Side-chain substitutions in a nanobody directed at a ribosomal RNA methyltransferase

The target was ribosomal RNA large subunit methyltransferase H from Burkholderia ambifaria.

Target sequence: MKLFILAVGHKMPGWIASGFDEYTKRMPPELRIELREIKPELRSGGRSAESVMAAERQKIEAALPKGARIVALDERGRDWTTMQLAQALPAWQQDGRDVAFVIGGADGLDPELKARADVLLRISSMTLPHGMVRVLLAEQLYRAWSITQNHPYHRA

Starting nanobody, numbered sequentially along the chain: QVQLVESGGGLVQAGGSLRLSCAASGFLSDIKATGWYRQAPGKEREFVAAIRWEYGITYYADSVKGRFTISRDNAKNTVYLQMNSLKPEDTAVYYCAVYLRGRATSAGYKTYWGQGTQVTVSS

The predicted pose of the binder on its target:
């Protein structure tokens, strides 16, 4: 099973890239994380948020691994604890499908994509900058794995 | 396997209302969400609304927000689309769609479609 993070946004500040890499580099080979950045759509010509999200959805769908379990990050999603994420990882590994976490742009994810996602996940009830979301997700994936291994990290 | 039967289409004057139904049968425990799409002549099929199995979360296209309401009746395995304040631009064939658990394609589309029901809104 491979883990994918499809995130709308590119040219992130150095601290975002460093923070993300800090946790993804710690992942075991069987849970390697691949980042696929999706170029944000331009708001030129007064385009609606719906138009921008739909265009971003098309790019996301083109970048999705075939047959992947889609975990869309959404404020209306499941409010999972770290323990619940740690419980999901072994179940997903047994299923054998790749897992793609999808993070929307400034306007959020297209409603059609969210409707089709296998899981809707809420990372935090607090509002976060988009670049921070990928860092938190990488940290939580590593922490969840460390729980499954009884690794000392999860207590830090 | 899932079977879908749409009903409730017809001719209505602008400002009027229609209620579409989509009755689902077959292996329903695999259903993740149900949705409505529409296709006007010469246009691409477009998303209208969806309701997820988990938590009953609903989604709407901006063009129908506040006018259309999607709901479901789990006892009858039926999904409804209440369409109020209808406009001539709502004229289309409306399709029910079902998303199955664990199904994603490179195109990100549905596994099962209904045959469609015509909605015509006259000015």

All structures and outcomes described here are computed predictions rather than experimental measurements.

The predicted binding outcome for S106G, compared with the starting design, was a wash. Ser106, in the binder's CDR3, had only grazed target Glu61 and Lys66, and glycine only grazed Gly67. The starting design remained the running best.

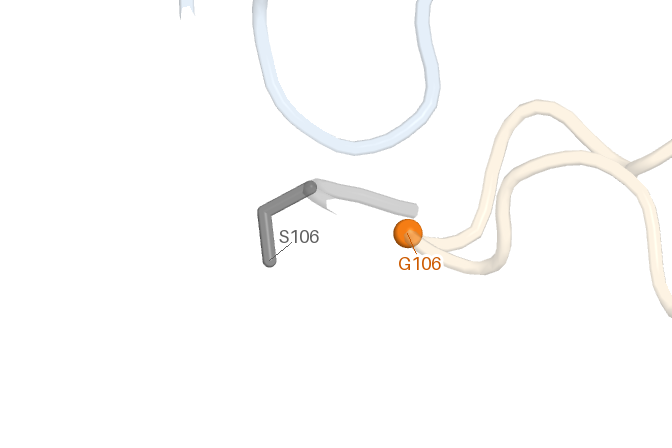
S106G, with the earlier binder superposed on the new pose, the old side chain gray and the new one orange; target residues, blue in these close-ups, are too distant to appear. Only one of the repeated predictions is pictured each time, with dashes for its possible hydrogen bonds; the text follows the consensus of the predictions, so the two can differ.

For the T58S variant, the predicted strength of binding persisted. Binder residue 58, in CDR2, hydrogen-bonded to Arg76 in a target loop through its backbone, which serine did as well as threonine. The substitution was not retained.

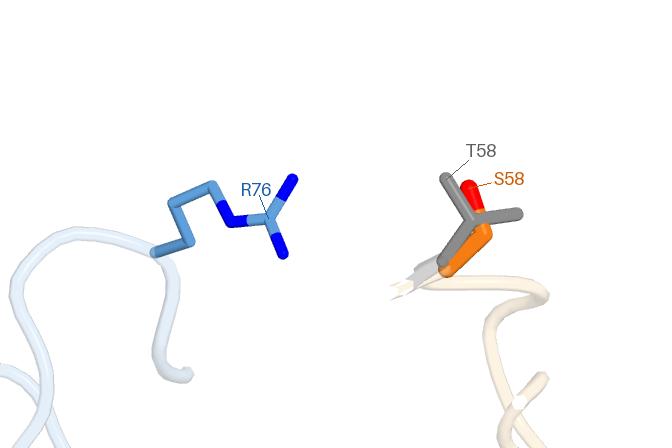
T58S with target Arg76.

Following I57M, the binder was predicted to bind about as strongly as before. Ile57 in CDR2 rested against target Arg76. The longer methionine kept this contact and also reached Leu120 on a target strand, but the extra reach brought no evident benefit, and isoleucine stayed.

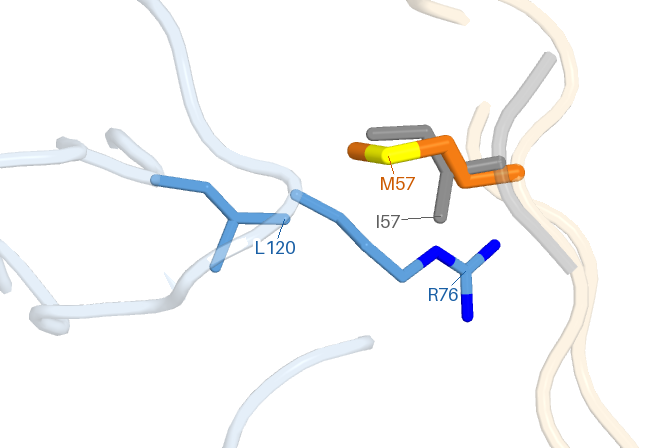
I57M with target Arg76 and Leu120.

The model suggested that G102P left affinity about where it was. Gly102 in CDR3 had brushed target Arg97, whereas proline made no lasting contact. Nearby, binder Arg101 gained a hydrogen bond to the backbone of target Ala68, and binder Arg103 a salt bridge to target Asp95. These additions did not amount to a net gain, and the running best was unchanged.

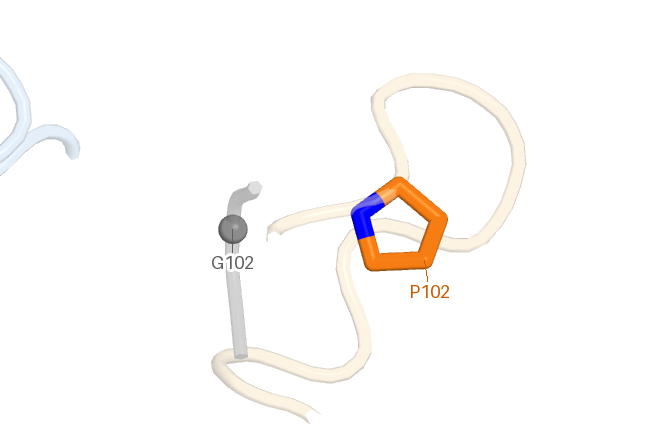
G102P, with the earlier binder superposed on the new pose and no target residue near enough to show.

The S106T variant was predicted to bind about as strongly as the running best. Threonine gave up the serine's faint contacts, and binder Phe47 lost its packing against target Pro111. Neither loss seemed to matter much, and Ser106 was kept.

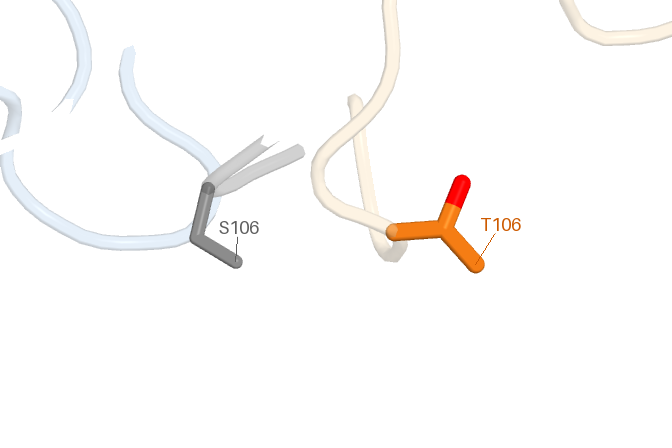
S106T, with the earlier binder superposed on the new pose and no target residue within range.

Binding was modelled for Y59P, which hurt it severely. Tyr59 in CDR2 had lain across Pro111, Lys114 and Ala115 on a target helix. With proline, no reliable bound arrangement emerged, so the new contacts were unknown. Proline lacks both the broad aromatic ring and a backbone NH, and either loss could have contributed. The variant was discarded.

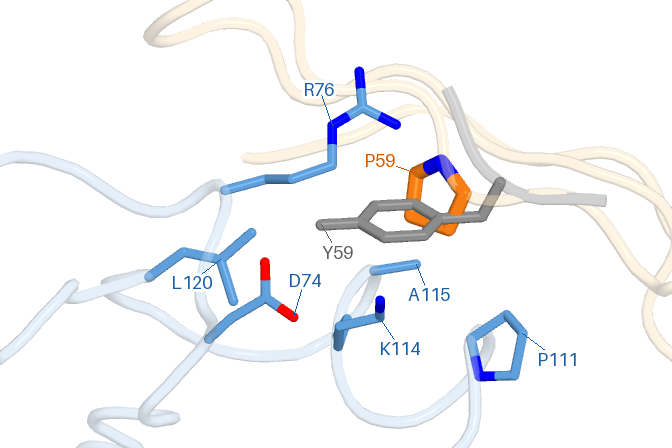
Y59P with target Asp74, Arg76, Pro111, Lys114, Ala115 and Leu120.

The predicted outcome for Y55E, relative to the running best, was a large gain. Tyr55 in CDR2 had hydrogen-bonded to and packed against Arg78 in a target loop. Glutamate formed a salt bridge instead, joining binder Glu54, which already paired with that arginine. A negative carboxylate probably complemented the positive guanidinium group better than a neutral phenol did. This variant became the running best.

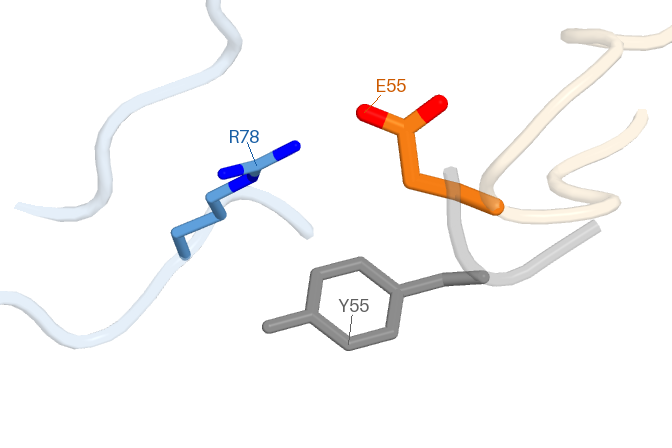
Y55E with target Arg78.

For the Y59G variant, the predicted strength of binding shrank. Glycine retained only a trace of contact with target Pro111 and none with Lys114 or Ala115. A new hydrogen bond from binder Lys32 to the backbone of target Arg116 did not compensate. Together with the proline result, this suggested that the ring's coverage of the helix mattered, and Tyr59 was kept.

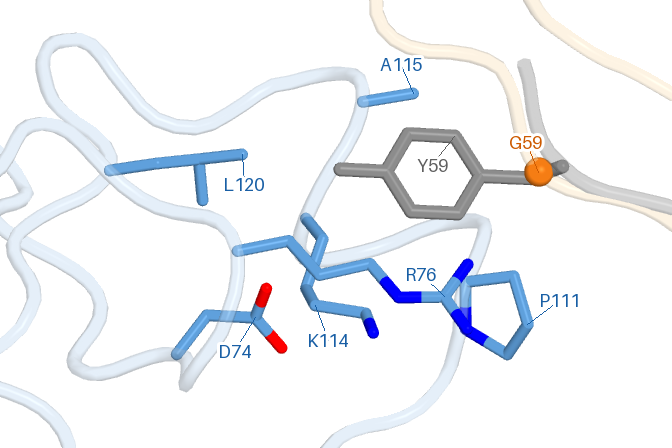
Y59G with target Asp74, Arg76, Pro111, Lys114, Ala115 and Leu120.

Following A104L, the binder was expected to bind as strongly as before. In CDR3, alanine had skimmed target Lys66, and leucine skimmed Asp95 and Arg97. The larger hydrophobic group apparently found nothing to settle against among these charged residues, and it was not adopted.

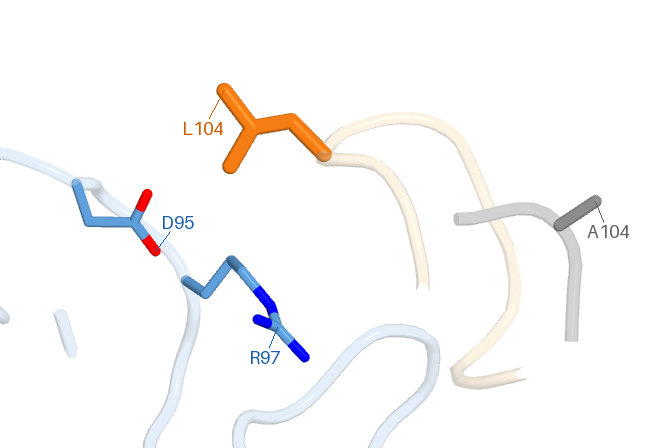
A104L with target Asp95 and Arg97, the earlier binder superposed on the new pose.

The model suggested that G102R/Y109N left affinity higher than before. Both positions lay in CDR3. Gly102 had no persistent contact in the running best, and arginine only brushed target Arg97. Tyr109 had hydrogen-bonded to and packed against target Arg116, whereas asparagine lightly touched Arg97 and Asp118.

Changes elsewhere offered a likelier explanation than these weak contacts. Binder Lys32 now packed against Arg116 and hydrogen-bonded to its backbone, while binder Arg101 was no longer close to target Arg69 and Arg97, which may have relieved repulsion between positive charges. Neither substitution could be credited alone, and both entered the running best.

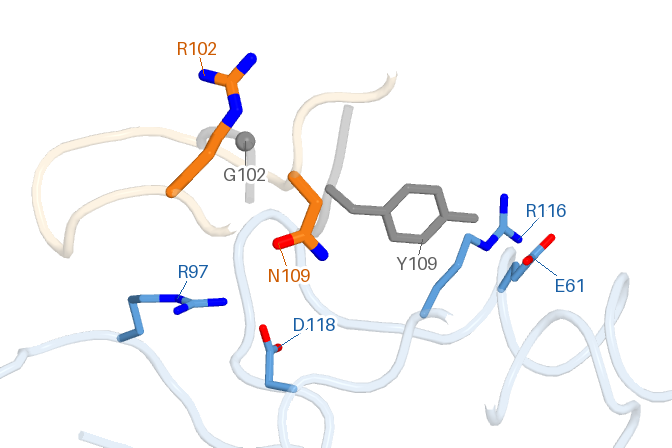
G102R/Y109N with target Glu61, Arg97, Arg116 and Asp118.

The K32N/N109S variant was predicted to bind less strongly than the running best. Asparagine at CDR1 position 32 hydrogen-bonded to the backbone of target Arg116, as lysine had, and also to that of Ala117. However, it lost the lysine's packing against Arg116 and its salt bridge to Asp118. Ser109 made no sustained contact, while binder Arg102 gained a hydrogen bond to the backbone of target Ala68. The new hydrogen bonds apparently did not repay the losses, although the cost could not be divided between the substitutions. Both were dropped.

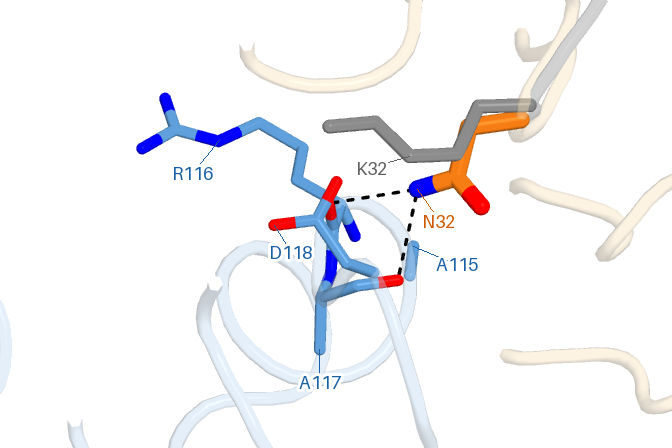
K32N with target Ala115, Arg116, Ala117 and Asp118.

Binding was modelled for T105P, which neither helped nor hurt it. Thr105 in CDR3 had no regular partner on the target, and proline came only marginally into contact with Asp95. The position seemed peripheral, and the running best stood.

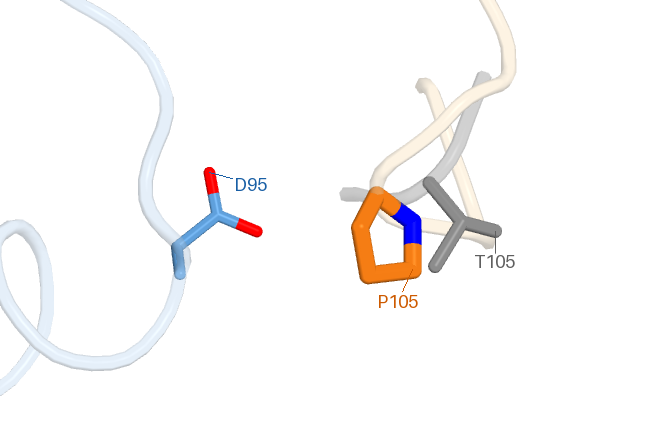
T105P with target Asp95.

The predicted outcome for R52L, against the running best, was a large loss. Arg52 in CDR2 had hydrogen-bonded to the backbone of target Lys114, Ala115 and Ala117, where a helix gave way to a loop, and had packed against Ala115 and Leu120. Backbone carbonyls at the end of a helix are well suited to a positive group with several hydrogen-bond donors, which leucine cannot supply. The variant yielded no dependable pose, so this explanation rested on the old contacts alone. Arg52 was retained.

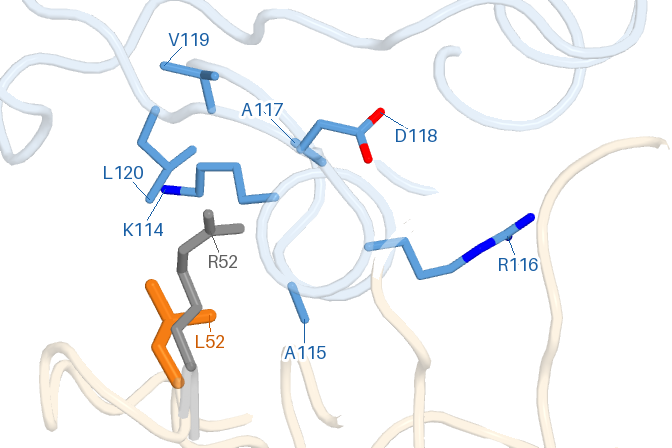
R52L with target Lys114, Ala115, Arg116, Ala117, Asp118, Val119 and Leu120.

For the E55P/I57V variant, the predicted strength of binding shrank sharply. Pro55 packed against target Arg78 and Leu120 but could not form the salt bridge, and binder Glu54 also gained packing against Arg78. Val57 rested on target Arg76, as isoleucine had. Loss of the charge pair was the most plausible cause, though the valine or proline's constraint on the loop could have contributed. Neither substitution was kept.

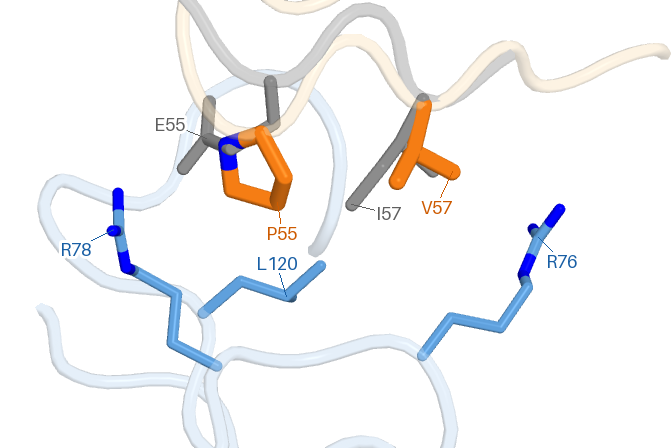
E55P/I57V with target Arg76, Arg78 and Leu120.

Following K32I, the binder was predicted to bind more strongly. Isoleucine gave up the lysine's salt bridge to target Asp118 and its hydrogen bond to the backbone of Arg116, but packed against both residues. Binder Asn109 meanwhile gained a hydrogen bond to Asp118. Charged residues have nonpolar carbon atoms too, and close packing against these, with asparagine supplying a polar partner, may have been worth more than the bonds of a flexible lysine. This variant became the running best.

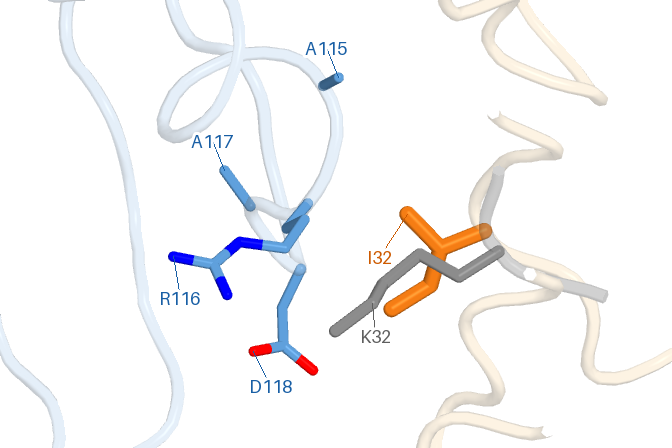
K32I with target Ala115, Arg116, Ala117 and Asp118.

The model suggested that I32V/I57V left affinity lower than before. Valine, one carbon smaller than isoleucine, lost the packing from position 32 against target Arg116 and Asp118 and only grazed Ala115 and Ala117. Val57 maintained the contact with target Arg76. The contacts therefore pointed to position 32, but I57V was never tried alone and could not be excluded. Both isoleucines stayed.

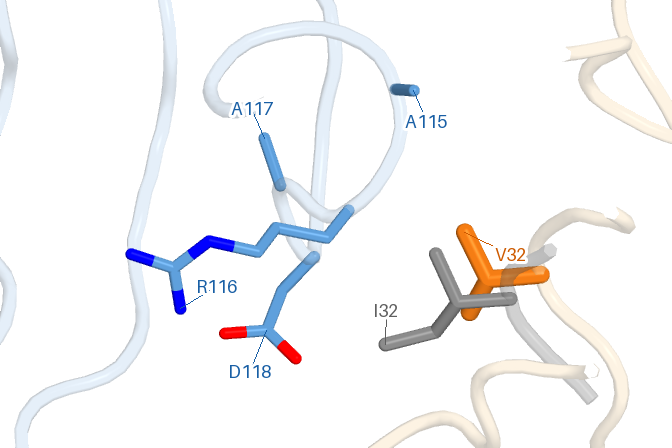
I32V with target Ala115, Arg116, Ala117 and Asp118.

The R102K variant was predicted to bind about as strongly as the running best. Lysine preserved the positive charge, and a hydrogen bond from its backbone to target Arg97 replaced the arginine's glancing contact. This made no appreciable difference, and Arg102 remained.

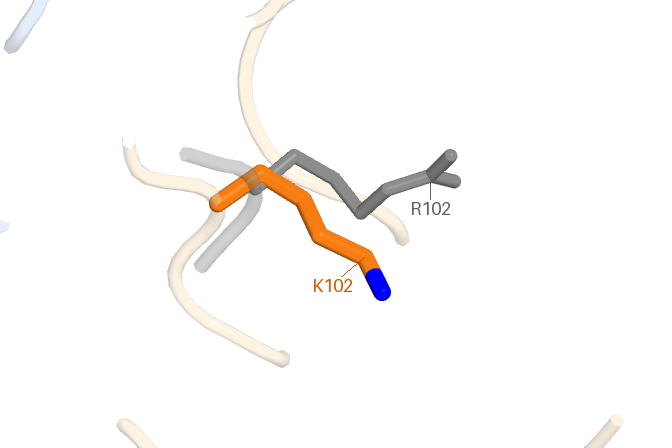
R102K, with no target residue close enough to show.

Binding was modelled for E55D, which hurt it. Aspartate carried the same charge as glutamate on a side chain one methylene shorter. It lost the salt bridge to target Arg78 and made only slight contact with Leu120, suggesting that the charge was useful only if it could reach the arginine. Glu55 was kept.

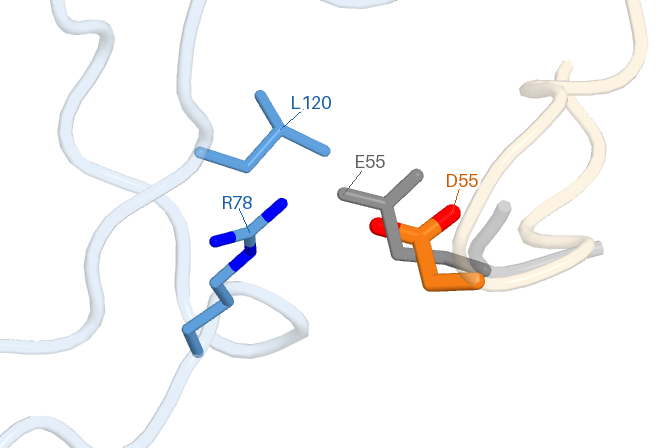
E55D with target Arg78 and Leu120.

The best design overall was thus K32I/Y55E/G102R/Y109N. Its modelled interface was a confident one, and it was predicted to bind far more strongly than the starting nanobody.

Final sequence: QVQLVESGGGLVQAGGSLRLSCAASGFLSDIIATGWYRQAPGKEREFVAAIRWEEGITYYADSVKGRFTISRDNAKNTVYLQMNSLKPEDTAVYYCAVYLRRRATSAGNKTYWGQGTQVTVSS

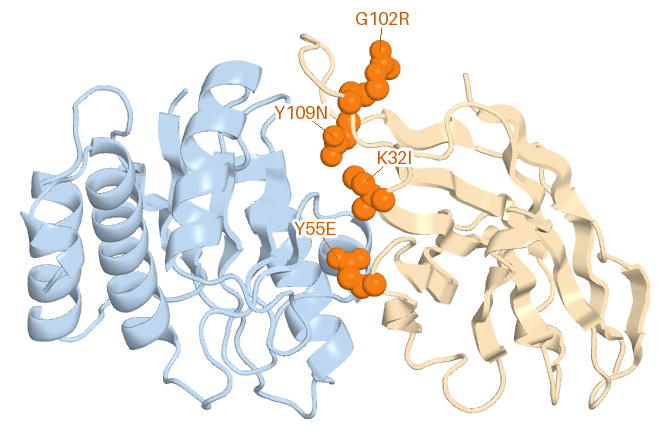
The final complex, with the target pale blue, the binder pale orange and the side chains that differ from the start shown as orange spheres.

The predictions favored a binder whose CDR2 carried much of the interface. They called for arginine at position 52 to bond with the target backbone at the helix end, a broad side chain such as tyrosine at 59 to cover that helix, and glutamate at 55 to join Glu54 in pairing with target Arg78. In CDR1, they favored isoleucine at 32, large enough to pack against target Arg116 and Asp118. Binder Asn109, introduced together with Arg102, ended up hydrogen-bonded to target Arg97 and Asp118. Other contacts, including binder Tyr37 and Phe47 with target Glu112 and binder Tyr99 with target Arg116, were present but never probed by substitution.

Binder positions 57 and 58 tolerated methionine and serine, respectively, and single substitutions at 102 and 104 to 106 changed little. The predictions argued against replacing Arg52 with leucine, removing the ring at 59, and shortening or neutralizing Glu55. More tentatively, they disfavored smaller side chains at 32 and crowding of positive charge near target Arg69 and Arg97.